The target is a BPTI/Kunitz inhibitor domain-containing protein from Spiruromorpha.

Target sequence: MKDRGYRCENNRTEPSVAFYFDNETELCLPFLYEGCGGNENRFSNIETCRINCIPQDYGWCAMKGKAYEDNESSTVICSGPGSDPCPEKYVCRHLAFFGICCPEKTEEMFAKNFYPSCTKGNLVKLDGNGFSIALLGKSCNDKFCPENSECFQQEVFAYCCQ

Starting nanobody, numbered sequentially like the target: EVQLVESGGGLVQAGDSLRLSCTASGRTSKRYNSAWFRQAPGKEREFVSVIHRLVDYTDYADSVRGRFSISADSAKNTVYLQMNSLKPEDTAVYYCAVSNSINYFGYYNEGAYDHWGQGTQVTVSS

Here is the predicted structure of the unmutated complex.
Amino acid sequence: MKDRGYRCENNRTEPSVAFYFDNETELCLPFLYEGCGGNENRFSNIETCRINCIPQDYGWCAMKGKAYEDNESSTVICSGPGSDPCPEKYVCRHLAFFGICCPEKTEEMFAKNFYPSCTKGNLVKLDGNGFSIALLGKSCNDKFCPENSECFQQEVFAYCCQ
Amino acid sequence: EVQLVESGGGLVQAGDSLRLSCTASGRTSKRYNSAWFRQAPGKEREFVSVIHRLVDYTDYADSVRGRFSISADSAKNTVYLQMNSLKPEDTAVYYCAVSNSINYFGYYNEGAYDHWGQGTQVTVSS
């Protein structure tokens, strides 16, 4: 859970956008940190948050959907050369090294939220080395959008248009 | 087994347009992402464009944004790359790729794709 803290008395520490691990989405998401107080679930950049909070070999379906399991043994692995073995109503979600079969409806909702589009203005993106992805937050109330942009709330994520 | 066949490559002059096609055949259970990559002589293969199955979302490498357009015709199992305002720097073998899995963060990486075409040569002369 995130803790935005409070405005510092002396104003020497300015509010700034920080990142926290969101247990519901299992992503590192931005929020405005007020400068003082807070908790341990706060990181100055998204990469540090990911290194500290996200297991490399562990993953979930969107919104903690239950991955398909075959005959009480183990999770079906679906990605790899040549085939998609997921049963009907499941889709293969690629994790770090392999895929798991996830409920199709939940993955569709998550995907629509993960790739928003602006009806007016341009989608604010996080610049990574080589490629950009949308700047996604949990809620517009987290005040994570840049000063000259407008925040829009979806079911899972909020995004910014400028 | 899925087979992808690219077509539409050729020799053109700078400023010309060209449309590449990628047709899938064989057993294709699901297509989550369809993408184009290219490889210039002596260089690593690089991402060009992607179109997604579940949402109306496309993305492009910065070097082609605004000039190239990806589209799909599901009835024909075909993905297109419309390449406008071609430059000599666009000279490369163009490959199409498809993924049977959703990859939210890594659709620009070759490792995200399960099936690849043989490639089609595009040459843009000055």

All structures and changes in binding described here are computational predictions, and none has been measured.

## Variant 1

R53H+S101V+F105Y+Y108N is predicted to destabilize the complex relative to the starting design, which remains the baseline. In the binder's CDR3, Val101 keeps the serine's contacts with target Cys92 and His94 and adds Ser79, while Tyr105 still meets target Phe114 and Ile133 and adds Phe131. Binder Asn108, however, only grazes target Phe131, where the tyrosine had rested. Position 53 in CDR2 has no lasting contact either way, and binder Val55 loses target Tyr115. Contacts are both gained and lost, and no single edit can be blamed.

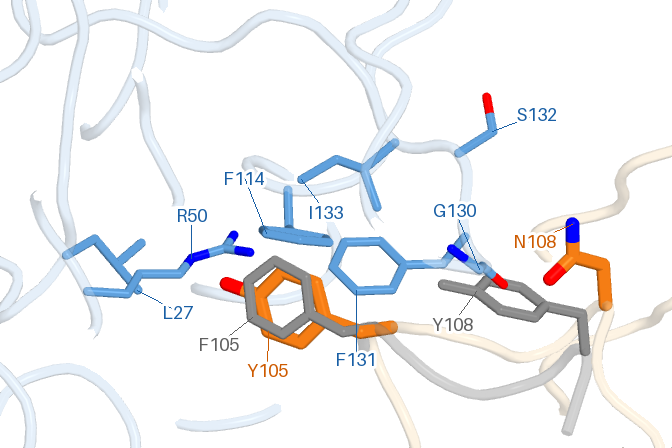
F105Y and Y108N near target Phe114, Phe131 and Ile133, with old side chains in gray, new ones in orange and target residues in blue. Only one of the repeated predictions is pictured each time, with dashes for its possible hydrogen bonds; some don't hold up in repeat predictions, and the text doesn't count them.

## Variant 2

With S101I+I102F, computed binding goes down sharply, and no reliable pose emerges. In the baseline, binder Ser101 lies against target Cys92 and His94. Binder Ile102 touches target Val91 and forms backbone hydrogen bonds with Cys92 and His94, pairing CDR3 with a target strand. Such pairing requires close approach, which two larger side chains may obstruct.

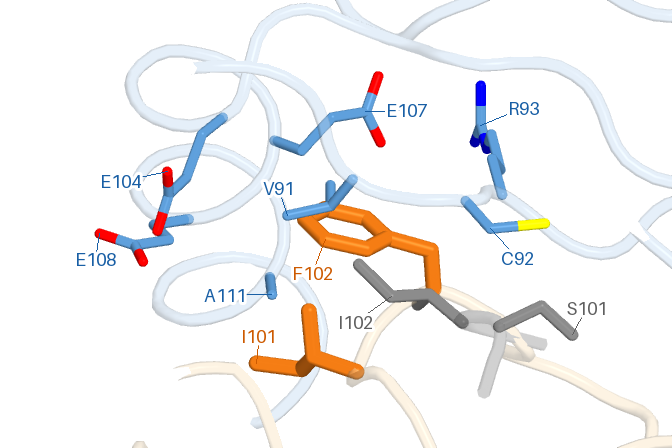
I102F and S101I near target Val91, Cys92, Arg93 and Glu107.

## Variant 3

Y32F+V55D+Y107L+Y108L is predicted to destabilize the complex severely, leaving the binder without a dependable placement. Binder Tyr32 in CDR1 had contacted target Val91, while binder Tyr107 and Tyr108 had met target Tyr115 and Phe131, respectively. Binder Val55 had nestled against target Ala111, Lys112 and Tyr115. Despite the nearby lysine, an aspartate there may be costly to shield from water, although the three lost tyrosines could matter as much.

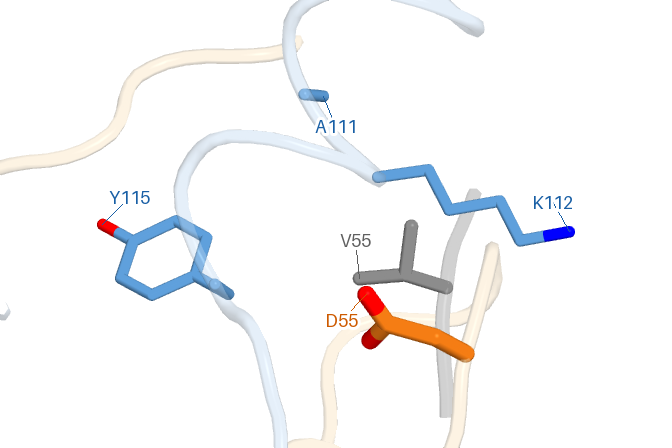
V55D beside target Ala111, Lys112 and Tyr115.

## Variant 4

Computed binding also falls steeply for I102T+Y107P, which yields no trustworthy pose. Threonine keeps the branching of binder Ile102 but offers less nonpolar surface to target Val91. Proline at binder position 107 removes the ring that met target Tyr115 and restricts the backbone. Either change could unsettle CDR3.

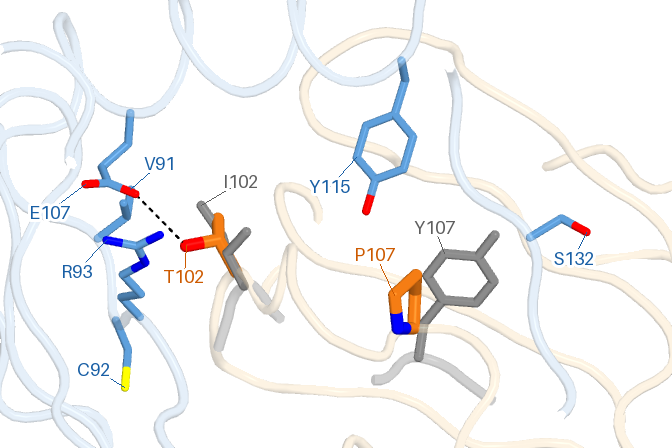
I102T and Y107P with target Val91, Cys92, Tyr115 and Ser132.

## Variant 5

T28I+N100E+N103D+Y108G leaves computed binding essentially unchanged, and the baseline is retained. Binder position 28 in CDR1 stays free of steady contacts, Glu100 only brushes target Cys92, and Asp103 meets target His94 as the asparagine did. Binder Gly108 gives up most of the contact with target Phe131, suggesting that a ring is dispensable there unless the other edits compensate. In CDR2, Leu54 gains target Glu107 and Val55 loses target Tyr115.

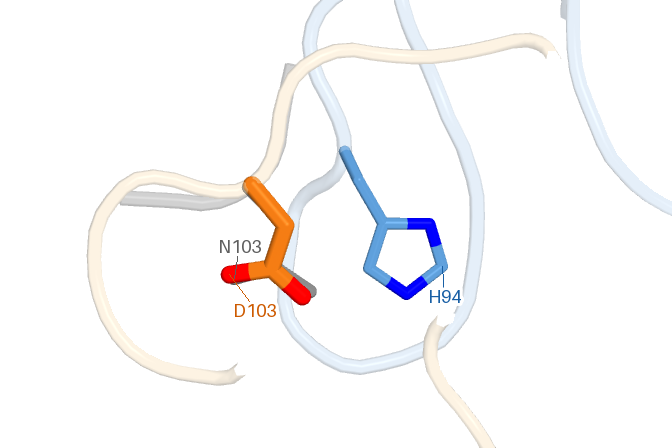
N103D next to target His94.

## Variant 6

For S29G+Y32R+Y57D+I102L, the prediction is a strongly destabilized complex with no well-defined pose. Binder Ser29 had no persistent contact, but Tyr32 and Ile102 both touched target Val91, and Tyr57 in CDR2 touched target Tyr115. The edits replace two rings with charges and move the branch point of residue 102. Every variant that has altered Ile102 so far has lost its pose, hinting at a shape requirement, though always alongside other edits.

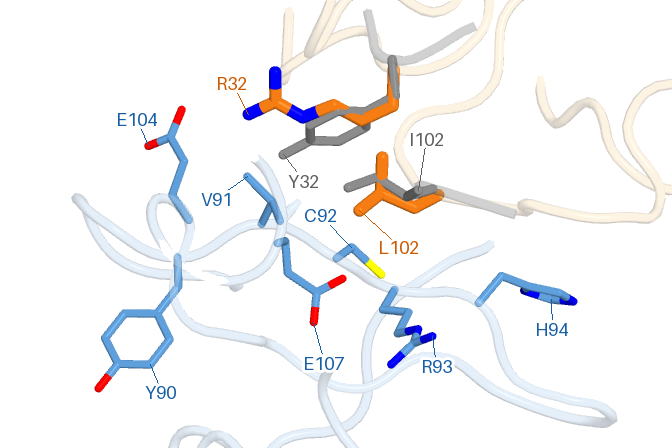
I102L and Y32R around target Tyr90, Val91, Cys92 and His94.

## Variant 7

K30Q+Y57S is predicted to stabilize the complex and becomes the baseline. Binder Gln30 lacks the lysine's hydrogen bond to the backbone of target Tyr90, but neighboring Arg31 takes over that bond and also touches target Val91. Binder Tyr32 gains a hydrogen bond to the backbone of target Cys92. Binder Ser57 still reaches target Tyr115, so that contact needs no large ring.

Binder Val55 loses target Tyr115, and binder Asn103 loses target His94. A better fit of CDR1 against the target strand may outweigh these losses, but the contributions of the two edits cannot be separated.

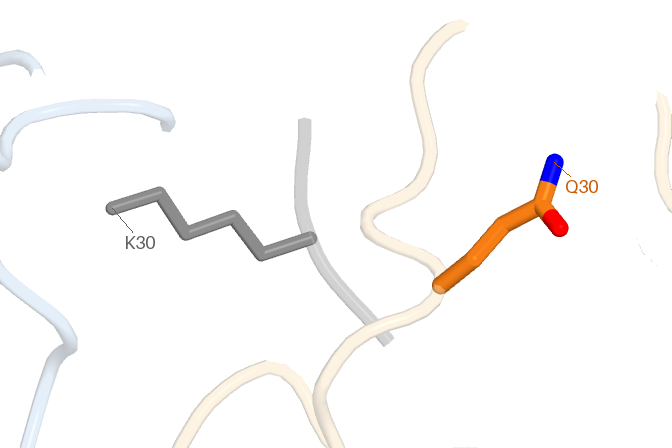
K30Q, with the old binder laid onto the new pose and no target residue close enough to be drawn.

## Variant 8

Computed binding goes down with V55Q+S57I, so variant 7 stays the baseline. Binder Val55 had fitted against target Glu108, Ala111 and Lys112. Glutamine keeps Lys112 and hydrogen-bonds to the backbone of Ala111, while binder Ile57 meets target Ser117 instead of Tyr115.

The binder shifts, bringing its Tyr32 to target Glu108 and its Ile102 to target Glu107. In the process, binder Arg31 loses target Tyr90 and Val91, and Tyr32 loses its bond to target Cys92. The longer CDR2 side chains may displace CDR1, at a cost that the new contacts do not repay.

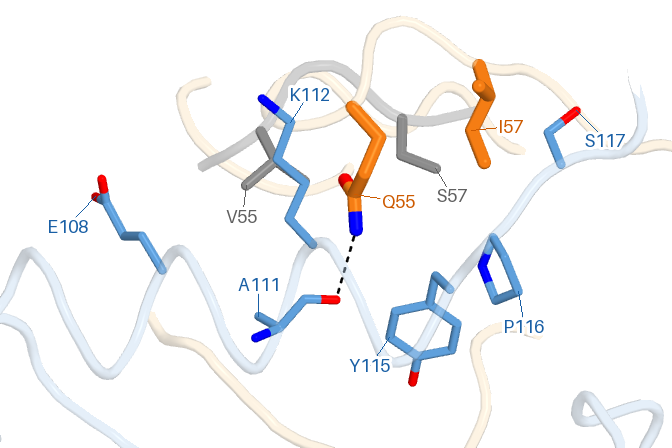
V55Q and S57I along target Glu108, Ala111, Lys112, Tyr115 and Ser117.

## Variant 9

L54I has no appreciable effect on computed binding and is not adopted. Both isomers sit against target Glu107 and Glu108, and binder Asn103 regains target His94. This helical surface appears to accept either branching pattern.

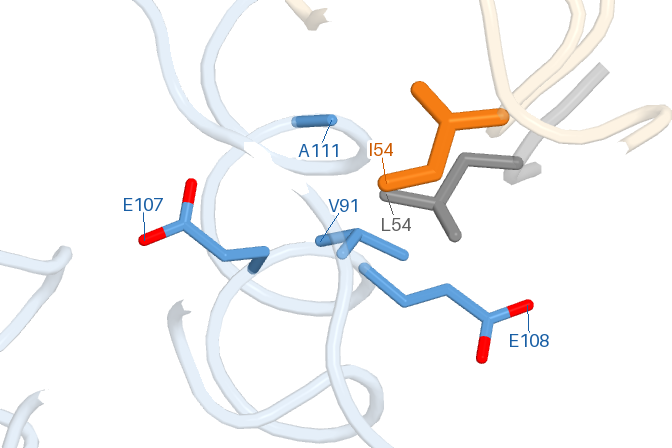
L54I near target Val91, Glu107, Glu108 and Ala111.

## Variant 10

Y108M raises computed binding and is carried forward. In the baseline, binder Tyr108 lies along target Gly130, Phe131 and Ser132 and hydrogen-bonds to their backbone. Methionine contacts only Ser132, but binder Tyr107 gains a hydrogen bond to that residue's backbone, and binder Asn103 recovers target His94.

The gain belongs to this edit alone, even though the side chain itself touches less of the target. A flexible, unbranched residue may let the surrounding loop settle better. Simply removing the ring may not suffice, since the variants with asparagine, leucine or glycine here brought no gain, albeit among other edits.

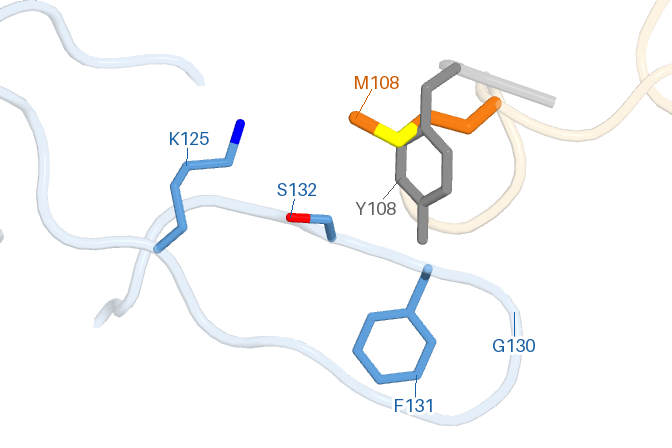
Y108M beside target Gly130, Phe131 and Ser132.

## Variant 11

Y32V+S57V+Y104I+D114V is predicted to destabilize the complex greatly, and no credible pose remains. Binder Tyr104 in CDR3 had been surrounded by target Arg93, Phe110, Ala111, Phe114 and Tyr115, with hydrogen bonds to the side chain and backbone of target Glu107. Isoleucine supplies neither its ring nor its hydroxyl. Valine likewise cannot reproduce the reach of binder Tyr32, which hydrogen-bonded to target Asp84 and Cys92. These losses seem likelier causes than changing binder Ser57, beside target Tyr115, or binder Asp114, which merely skimmed target Ser79.

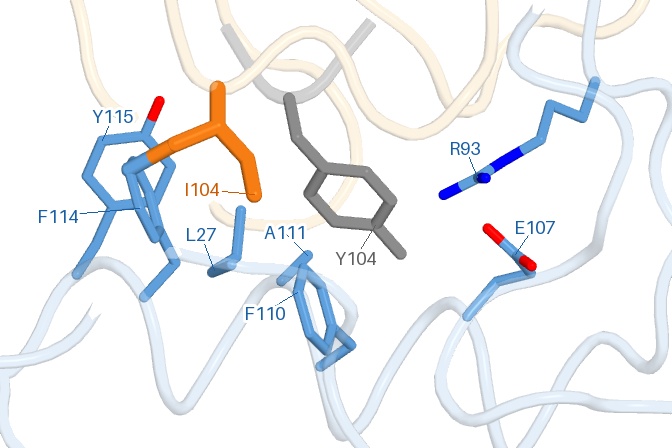
Y104I among target Arg93, Glu107, Phe110, Ala111, Phe114 and Tyr115.

## Variant 12

With Q30K+N33D+L54I+N103D, computed binding goes up, and this variant becomes the baseline. Binder Ile54 adds target Ala111 to its contacts with Glu107 and Glu108, and binder Asp103 stays against target His94. In CDR1, neither the restored Lys30 nor Asp33 holds a steady target contact. Because L54I alone was neutral, the gain probably depends on the other edits or on the changed background. The contacts do little to explain it.

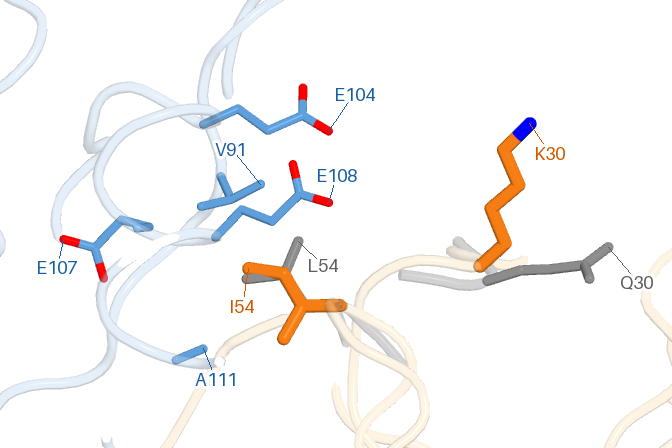
L54I and Q30K with target Val91, Glu104, Glu107, Glu108 and Ala111.

## Variant 13

A large drop in computed binding follows S101P+Y104F+Y107N+H115F, with no convincing pose. Binder Phe104 keeps the ring but lacks the hydroxyl available for bonding to target Glu107. Proline at binder position 101 may distort the segment paired with target Cys92 and His94. Binder Tyr107, which hydrogen-bonded to target Ser132, is also replaced, whereas binder His115 had no regular contact to lose. The importance of the Tyr104 hydroxyl is therefore plausible but unproven.

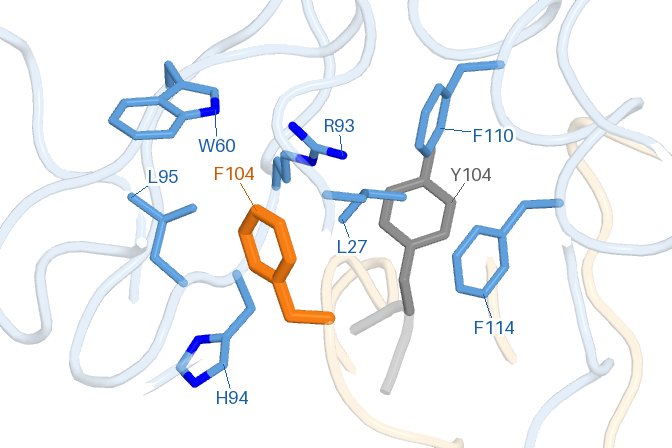
Y104F, with the variant laid onto the earlier design's pose, near target Arg93, Phe110 and Phe114.

## Variant 14

H52Y+S57F+N100T+M108D is predicted to destabilize the complex substantially. Binder Tyr52 touches target Ala111 and Tyr115 but lacks the histidine's hydrogen bond to Tyr115, which binder Phe57 also contacts. Binder Thr100 loses the asparagine's faint contacts, and binder Asp108 meets target Phe131 rather than Ser132.

The pose moves. Binder Lys30 gains a salt bridge to target Glu104, Ile102 reaches target Glu107, and the Asp103 backbone bonds to target Tyr115. Meanwhile, binder Tyr32 leaves target Cys92 and binder Ile54 leaves target Glu107. The two larger CDR2 side chains may together crowd Tyr115 and lever the binder out of position.

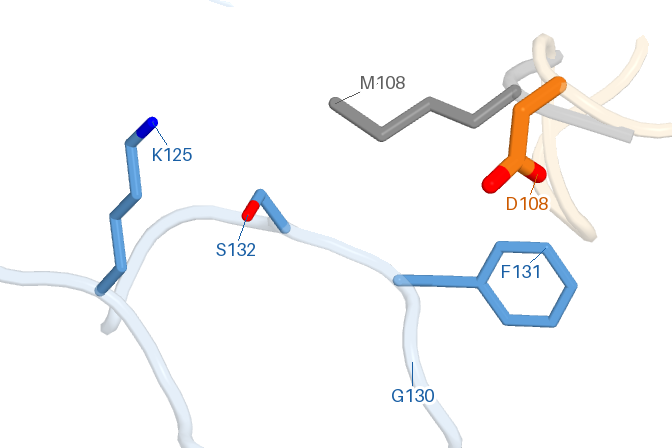
M108D near target Lys125, Gly130, Phe131 and Ser132.

## Variant 15

Computed binding goes down markedly for N100L+I102N+Y104M+N109T. Binder Leu100 reaches target His94, but Asn102 loses both the contact with target Val91 and the backbone pairing with Cys92 and His94. Binder Met104 retains only target Phe110 and Phe114, without hydrogen bonds to Glu107, and binder Thr109 loses the asparagine's bond to the backbone of target Gly130. As the binder shifts, its Tyr32 also separates from target Val91 and Cys92. The joint loss of strand pairing and the tyrosine's pocket contacts probably accounts for the decline.

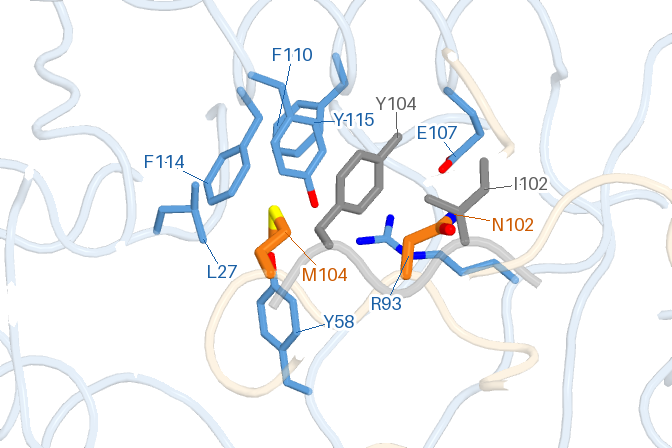
Y104M and I102N with target Arg93, Glu107, Phe110, Phe114 and Tyr115.

## Final design and target preferences

Variant 12 is the best design overall. It differs from the start by N33D+L54I+Y57S+N103D+Y108M, has a confidently modelled interface and is predicted to bind far better.

Final sequence: EVQLVESGGGLVQAGDSLRLSCTASGRTSKRYDSAWFRQAPGKEREFVSVIHRIVDSTDYADSVRGRFSISADSAKNTVYLQMNSLKPEDTAVYYCAVSNSIDYFGYMNEGAYDHWGQGTQVTVSS

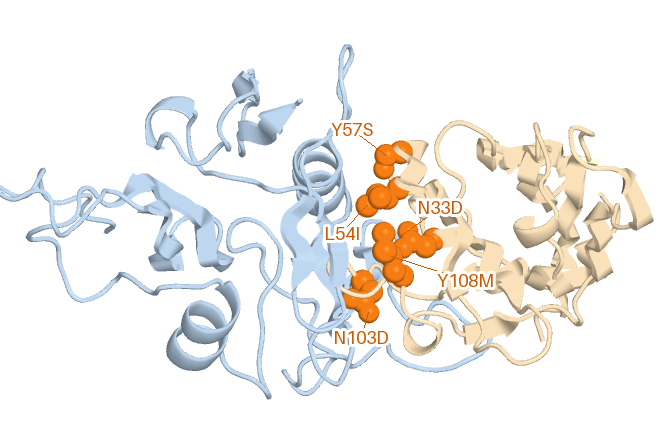
The final complex, with the target in pale blue, the binder in pale orange and side chains that differ from the start as orange spheres.

The predictions favor a binder that pairs with the target strand at Val91 to His94 and fills the adjacent aromatic pocket. A small Ser101, Ile102 and Tyr32 serve the strand, with Asp103 against target His94. Binder Tyr104 supplies a ring for target Phe110, Phe114 and Tyr115 and hydrogen bonds for Glu107. Beside it, binder Phe105 covers target Leu27, Arg50, Phe114, Phe131 and Ile133.

Along the target helix, the models favor compact aliphatic residues at binder positions 54 and 55, with His52 and a small Ser57 beside target Tyr115. Near target Gly130 to Ser132, they prefer methionine to tyrosine at binder position 108, flanked by Tyr107 and Asn109, which hydrogen-bond to the target backbone. Binder Arg31 and Asp59 add salt bridges to target Glu104 and Lys125, respectively, although framework Arg65 remains near the like charge of Lys125.

The predictions argue against replacing binder Tyr32, Ser101, Ile102, Tyr104 or Tyr107, making position 55 polar, or enlarging Ser57, though all of these were tested only in combinations. They also disfavor new contacts gained at the price of pulling CDR1 or CDR3 away from the target strand.